Reading the interface between a nanobody and UPF0235 protein EDR02_08970

The starting design is a nanobody modelled against the bacterial UPF0235 protein EDR02_08970. All structures and changes in binding described here are computed estimates, and none has been tested by experiment.

Target: MRAILSDHPDGAVIEILCQPGAVRNELVGVHSDALKIRLSAPPERGRANRMLCGYVAEVLGVSRGDVRVQSGTRSRRKRLLVVAKSAKDVLVKVADALHRQA

Starting nanobody: QVQLVETGGGSVQAGDSLTLSCAASERISSFIIVGWYRQVPGKEREPVAALRISDGATNYADSVEGRFTISRDNAKNTMYLRMSSLKPEDTAVYYCAALSRSSSNGLKQYWGQGTQVTVSS

Co-folded model of the target and the binder:
């Protein structure tokens, strides 16, 4: 089973479980070794992927351009690259985000 | 494998107090965040309170701030949610949750089974 985070030469990769068509963007929690996120984006995959990257950047406190879809562009389960951050750094940011959502 | 067991739910009147307990099978100090969530049938589960283990920082949903208190007893491996000034809108199933490190790059969130809290007017 793949860990929620892994190191990458260009940064860190985070596993996302994406649920589009929601009322608003939400950080749900950790499910199936992925960060589960609800998105308000319509079904169009390009729009959903752009919104997802923007929301993850906001949640993690990094620049929007520093979050890219690494794989799973047509899948609910996606891998996003967070540029120039280690997996450890991103894990801290994820934990902080989960604490703040309360 | 971490187990979380909630107790203390029940039926009370508006204005009453109630304390929920969550016993953990691991030391509370080994988690990153512990917390409480609640769910009303037909709605999404929502966060209620969270406690960060590293520094003790707490965070509360706006709807419960000032009325609910999250706490822990490390010796008993138990966390608590003290609920005061209860309102009918606090009626829900309450879940204990813990976020733990599962590996150097892994996170695992554990959930209890839930305990019903019913507040009558």
């Amino acid at each position: 089973m793949r860990a929620i985070l892994s190191d990458h030469p260009d940064g860190a990769v985070i596993e996302i479980l994406c649920q589009p068509g929601a009322v608003r963007n939400e950080l749900v929690g950790v499910h199936s070794d992925a960060l589960k996120i609800r998105l308000s984006a319509p079904p169009e995959r390009g729009r959903a992927n752009r919104m997802l990257c923007g929301y993850v950047a906001e949640v993690l406190g990094v620049s929007r351009g520093d979050v890219r879809v690494q794989s799973g562009t047509r899948s609910r389960r996606k891998r996003l690259l967070v540029v120039a951050k280690s997996a450890k750094d991103v894990l801290v940011k994820v934990a902080d985000a989960l604490h703040r959502q309360a | 494998q971490v187990q979380l067991v909630e107790t203390g739910g029940g039926s009370v009147q508006a204005g009453d107090s109630l304390t929920l307990s969550c016993a953990a099978s691991e030391r509370i100090s080994s988690f990153i965040i512990v917390g409480w969530y609640r769910q009303v049938p037909g709605k999404e589960r929502e966060p209620v309170a969270a406690l960060r283990i590293s520094d003790g920082a707490t965070n509360y949903a706006d709807s419960v701030e000032g009325r609910f208190t999250i706490s822990r007893d490390n010796a008993k491996n138990t966390m608590y949610l003290r609920m005061s000034s209860l309102k009918p809108e606090d009626t829900a199933v309450y879940y204990c949750a813990a976020l733990s490190r599962s590996s150097s790059n892994g996170l695992k969130q554990y959930w209890g089974q839930g305990t019903q809290v019913t507040v009558s007017s």

Numbering is sequential along each chain rather than by an antibody scheme. Substitutions always belong to the nanobody, and target residues are marked as such.

The nanobody sits against the target's C-terminal helix. Ile33 in CDR1 and Leu99 in CDR3 rest on target Ala95 and Leu98, while CDR2 surrounds target His99 and pairs Arg52 with target Asp96. CDR3 also reaches the target's N-terminal strand, and framework Glu44 forms a salt bridge with target Arg38. Each mutant is compared with the parent, the best design so far.

What do I33P and N59Y do together? Ile33 touches target Ala95, Leu98 and His99, and Asn59 in CDR2 hydrogen-bonds to the backbone at the helix end.

Prediction: The mutant binds far more weakly, with no reliable placement on the target. Proline may distort CDR1, and tyrosine may be too large to replace asparagine's bonds.

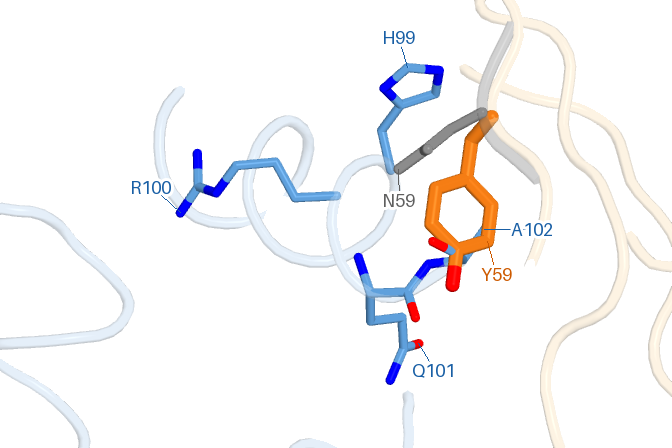
N59Y is overlaid on the parent's pose by target His99, Arg100, Gln101 and Ala102, with the old side chain gray, the new one orange and the target blue. The close-ups each come from a single predicted structure, whose polar contacts are dashed; only those that persist from model to model count as bonds in the text.

What about I33Q with A50L? Ile33 lies on the helix, while Ala50 in CDR2 only grazes target His99 and Ala102.

Prediction: Binding tightens, and this mutant becomes the parent. Gln33 hydrogen-bonds to target His99, and Leu50 packs against target His99 and Ala102, plausibly filling space that alanine leaves empty. Glu44 also gains a salt bridge to target Lys36. Neither substitution can be credited alone.

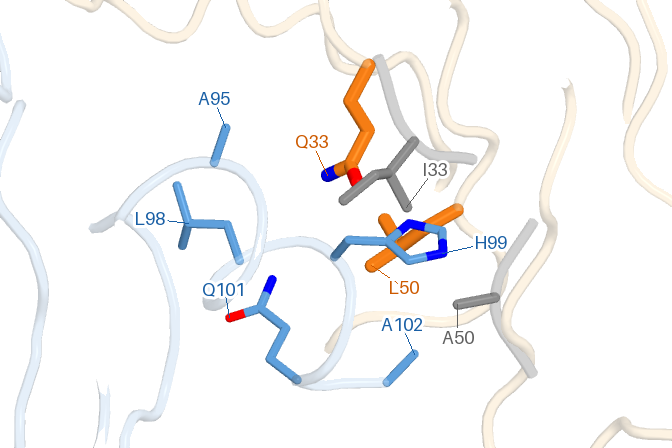
I33Q and A50L are shown with target Ala95, Leu98, His99 and Ala102.

How does S104G fare? Ser104 in CDR3 has no lasting contact with the target.

Prediction: This is a gain, and Gly104 is carried forward. It merely brushes target Asp7, but neighbouring Asn105 gains a backbone hydrogen bond to that residue, while Lys108 loses its salt bridge to target Asp33. Glycine's flexibility may let the loop settle more comfortably.

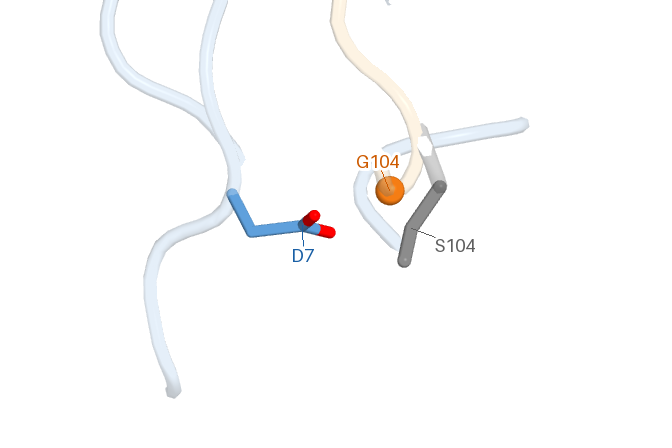
S104G is shown beside target Asp7.

What follows from S102L, G106M, L107M and Q109M, all in CDR3? Ser102 skims target Ala3, and Gly106 skims target Leu5 and Leu91. Leu107 pairs its backbone with target Ile4 and Leu5 and touches target Leu91 and Val94. Gln109 rests on target Val30.

Prediction: The mutant binds more tightly and is the new parent. Leu102 reaches target Met1, Met106 covers target Ala3 and Ser6, and Met109 stays on target Val30. Met107 keeps the backbone pairing and extends its packing to target Ile4 and Ala95. Lys108 regains target Asp33 and bonds to the backbone of target Arg2, though Asn105 releases target Asp7. Broader nonpolar burial probably explains the group's gain.

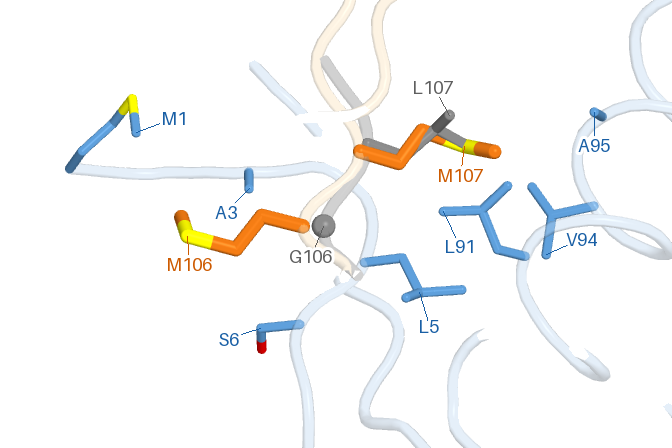
L107M and G106M are shown with target Ala3, Leu5, Ser6, Leu91, Val94 and Ala95.

How does CDR3 respond to L99D, L102M, G104L and N105Y? Leu99 touches target Ala95 and Leu98, Leu102 target Met1, Gly104 (lightly) target Asp7, and Asn105 target Ala87.

Prediction: The loss is large, and no dependable pose emerges. Aspartate's charge against a nonpolar patch is a likely cause, although the other substitutions may contribute.

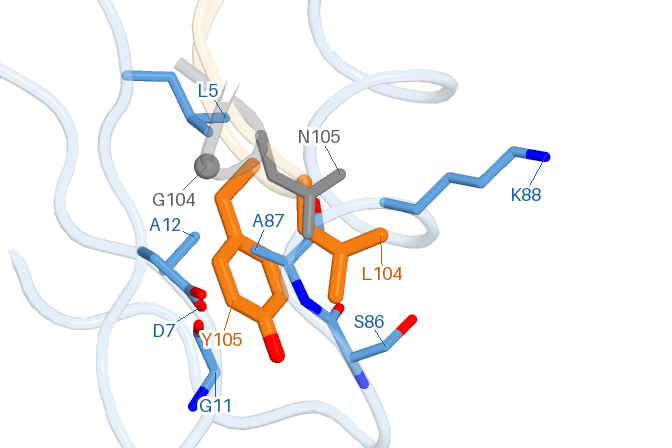
N105Y and G104L are overlaid on the parent's pose near target Leu5, Asp7, Ala87 and Lys88.

What is the effect of L50M, R52H, L99G and N105S? Leu50 and Arg52 flank target His99, with Arg52 also pairing with target Asp96. Leu99 and Asn105 lie farther back along the helix.

Prediction: Binding is much weaker, and the model cannot place the nanobody with confidence. Glycine removes Leu99's packing surface, and the shorter, mostly neutral histidine is unlikely to preserve the salt bridge.

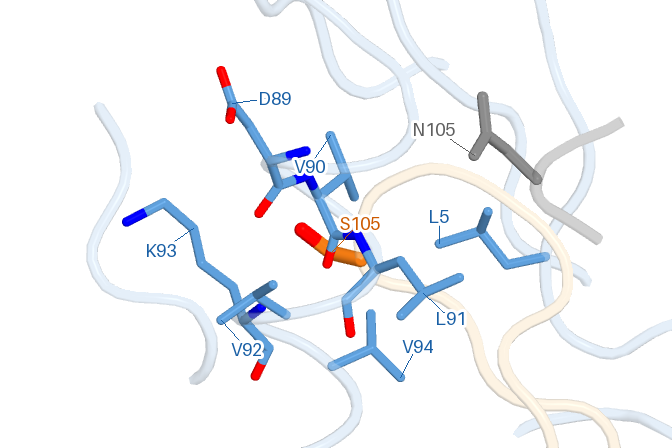
N105S is overlaid on the parent's pose near target Leu5, Leu91 and Val94.

And R52N with G104H? Arg52 supplies the charge opposite target Asp96, and Gly104 sits at the edge of target Asp7.

Prediction: Again a large loss results, with no trustworthy pose. Asparagine lacks arginine's reach and charge, but histidine could also restrict the turn at position 104.

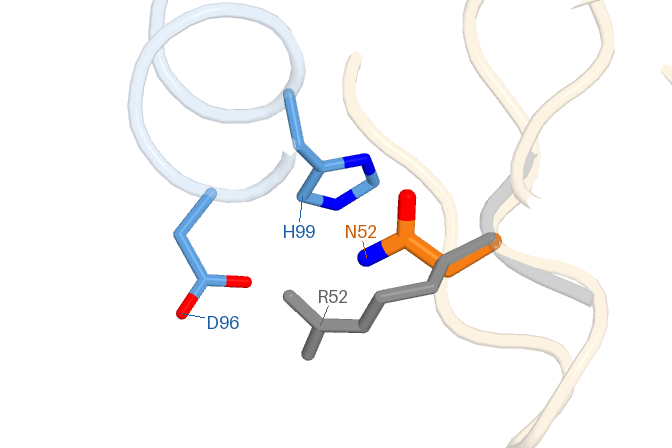
R52N is overlaid on the parent's pose by target Asp96 and His99.

What does Q33V do alone? Gln33 both hydrogen-bonds to and lies against target His99.

Prediction: Binding is about unchanged, and the parent stays. Val33 still touches target His99, and Ala57's backbone gains a hydrogen bond to it. Glutamine's own bond therefore seems dispensable.

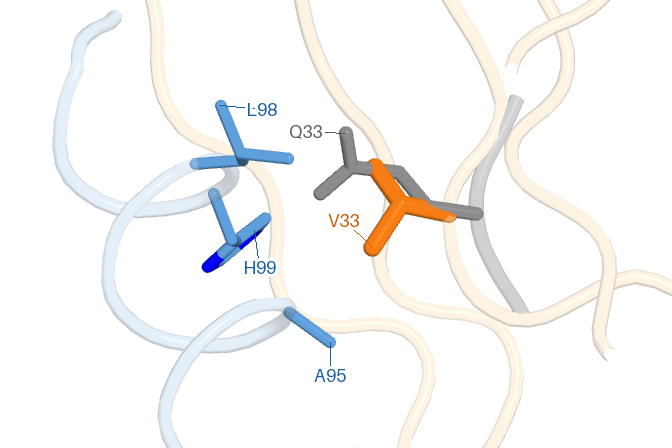
Q33V is shown with target Ala95, Leu98 and His99.

How do G104R and M107W behave? Gly104 is just within reach of target Asp7, and Met107 nestles among target Ile4, Leu91, Val94 and Ala95.

Prediction: The mutant binds far more weakly. Arg104 finds no steady partner. Trp107 retains the backbone pairing but leaves target Ile4, Val94 and Ala95 for target Ala87 and Lys88, still touching target Leu91. The ring may be too bulky for methionine's niche, though losing the glycine could also matter.

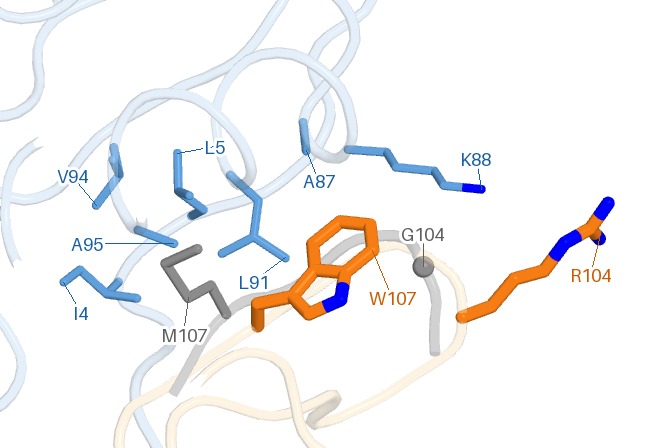
M107W and G104R are shown with target Ile4, Ala87, Lys88, Leu91, Val94 and Ala95.

What comes of A57V with L99T? Ala57 in CDR2 lightly touches target His99, and Leu99 covers target Ala95 and Leu98.

Prediction: Binding falls sharply, leaving the pose uncertain. Threonine is shorter and more polar than leucine and probably covers this patch poorly, but valine's share is unknown.

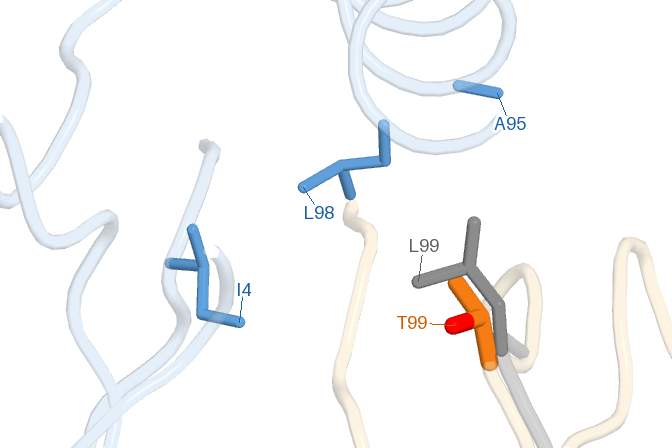
L99T is overlaid on the parent's pose by target Ile4, Ala95 and Leu98.

What about Q33S with A57Q? Both old residues meet target His99, Gln33 closely and Ala57 only faintly.

Prediction: There is no appreciable change, so the parent is kept. Ser33 makes no steady contact, and Gln57 remains peripheral. This hints that Leu50 mattered more than Gln33 in their joint gain.

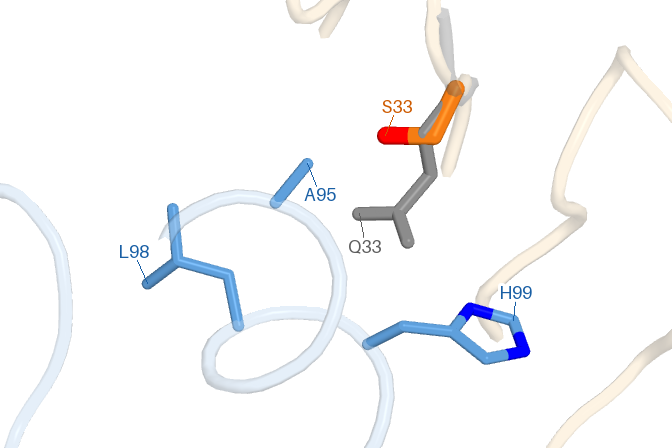
Q33S is shown with target Ala95, Leu98 and His99.

Where do Q33I, N105E, M107L and K108Y lead? Gln33 bonds to target His99, Asn105 touches target Ala87, and Met107 packs between strand and helix. Lys108 engages target Asp33 and the backbone of target Arg2.

Prediction: This mutant binds more weakly. Ile33 touches target Ala95 and His99, and Glu105 target Ala87 and Lys88. Leu107 no longer packs against target Ile4 or Ala95, and Tyr108 lies over target Met1, Arg2 and Ala3. Losing lysine's polar bonds and methionine's reach may outweigh the added contacts.

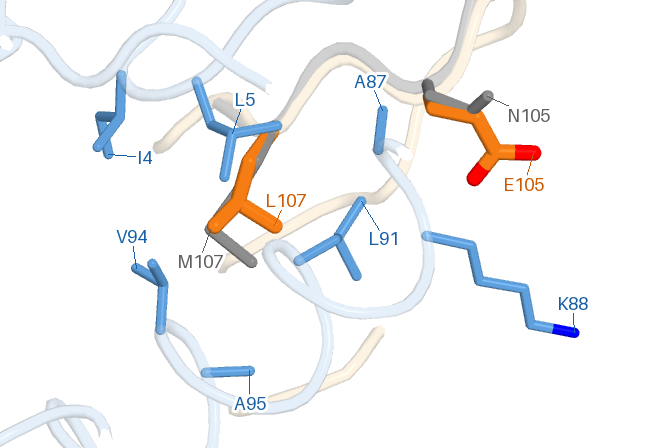
M107L and N105E are shown with target Ile4, Leu5, Ala87, Lys88, Leu91 and Val94.

How do A57L and L102A compare with the parent? Ala57 grazes target His99, and Leu102 rests on target Met1.

Prediction: The outcome is a loss. Leu57 gains no real packing, and Ala102 in the nanobody loses hold of target Met1. Since position 57 tolerated glutamine, shortening Leu102 is the likelier cause.

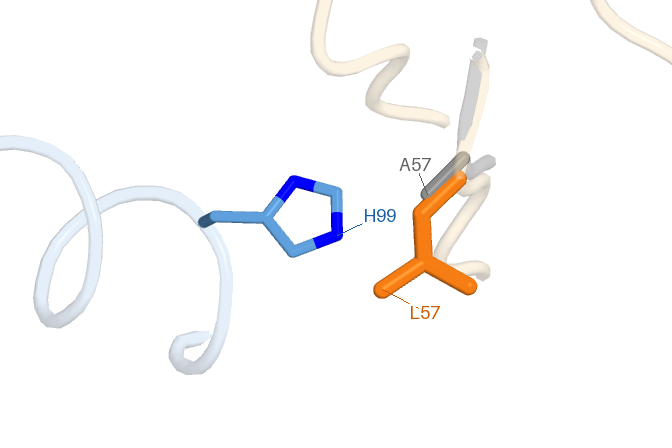
A57L is shown beside target His99.

What happens with T58I and M107E? Thr58 in CDR2 hardly meets target His99, while Met107 pairs with the strand and sits among nonpolar side chains.

Prediction: Binding is far weaker, and the nanobody adopts a different pose. Ile58 has no steady contact, and Glu107 forms a salt bridge with target Arg76. Burying a charge at the original site is probably too costly.

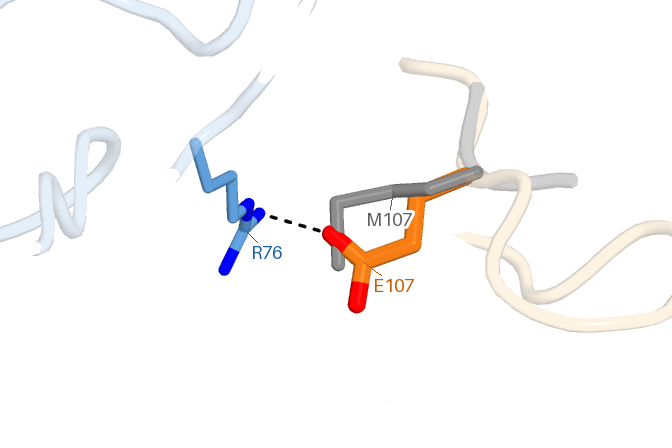
M107E is shown by target Arg76, with the parent overlaid on the mutant's pose.

What do R52I, T58L, L102F and G104S produce? Arg52 pairs with target Asp96 and Leu102 touches target Met1, while Thr58 and Gly104 make only glancing contacts.

Prediction: The loss is large, with no credible pose. Isoleucine cannot form the salt bridge, making R52I a leading suspect. Ser104 is unlikely to be the whole cause, as the starting design docks with it.

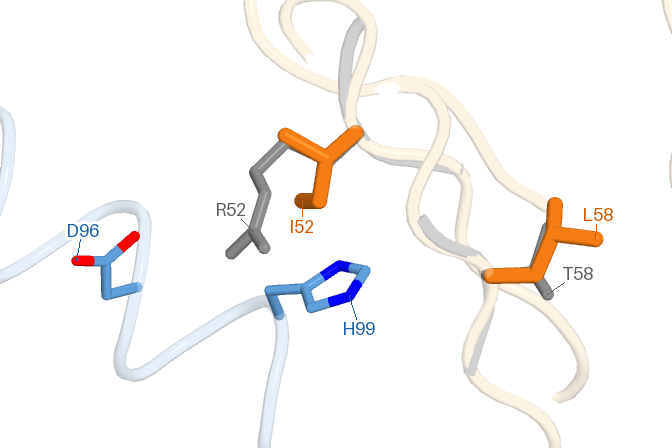
R52I and T58L are overlaid on the parent's pose by target Asp96 and His99.

What is the result of N59Y, L99Y, G104S and K108E? Asn59 bonds to the backbone of target His99, Leu99 lies on the helix, Gly104 borders target Asp7, and Lys108 pairs with target Asp33.

Prediction: The mutant binds much more weakly and has no well-defined position. The tyrosines may crowd the helix, and Glu108 would face a like charge.

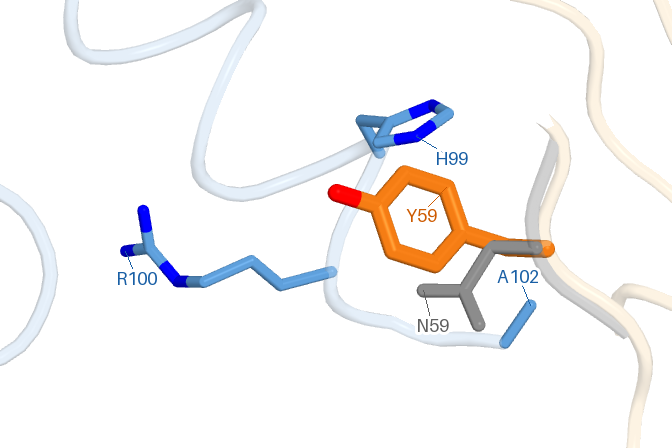
N59Y is overlaid on the parent's pose by target His99, Arg100 and Ala102.

What does R101K change? Arg101 in CDR3 touches target Leu91 and Lys88, despite the latter's positive charge.

Prediction: Binding stays about the same, and the parent is retained. Lys101 keeps the contact with target Leu91 and remains near target Lys88, so any repulsion presumably persists.

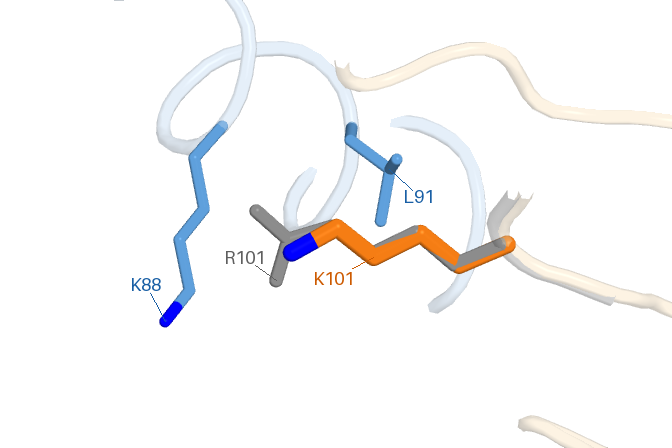
R101K is shown with target Lys88 and Leu91.

The best design overall carries I33Q, A50L, S102L, S104G, G106M, L107M and Q109M. Its interface is modelled with confidence, and it is predicted to bind far more tightly than the start.

Final nanobody: QVQLVETGGGSVQAGDSLTLSCAASERISSFIQVGWYRQVPGKEREPVALLRISDGATNYADSVEGRFTISRDNAKNTMYLRMSSLKPEDTAVYYCAALSRLSGNMMKMYWGQGTQVTVSS

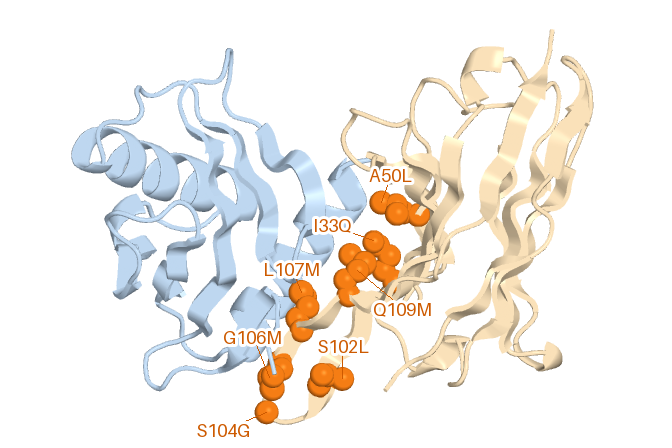
The whole final complex shows the target in pale blue and the nanobody in pale orange, with substituted side chains as orange spheres.

The predictions favor a binder that holds both the target's C-terminal helix and its N-terminal strand. On the helix, they favor leucine at 99 over target Ala95 and Leu98, leucine at 50 and asparagine at 59 by target His99, and arginine at 52 opposite target Asp96. Along the strand, they favor backbone pairing and a flexible nonpolar side chain at 107, nonpolar packing from 102 and 106, glycine at 104, and lysine at 108 for target Asp33. Position 33 accepts several side chains, and 101 takes either arginine or lysine.

The changes to avoid are charges or large rings at 99 and 107, small side chains at 99 or 102, tyrosine at 59, and removal of the positive charge at 52 or 108. Most of these preferences are inferred from combined substitutions, so the overall pattern is firmer than any single assignment.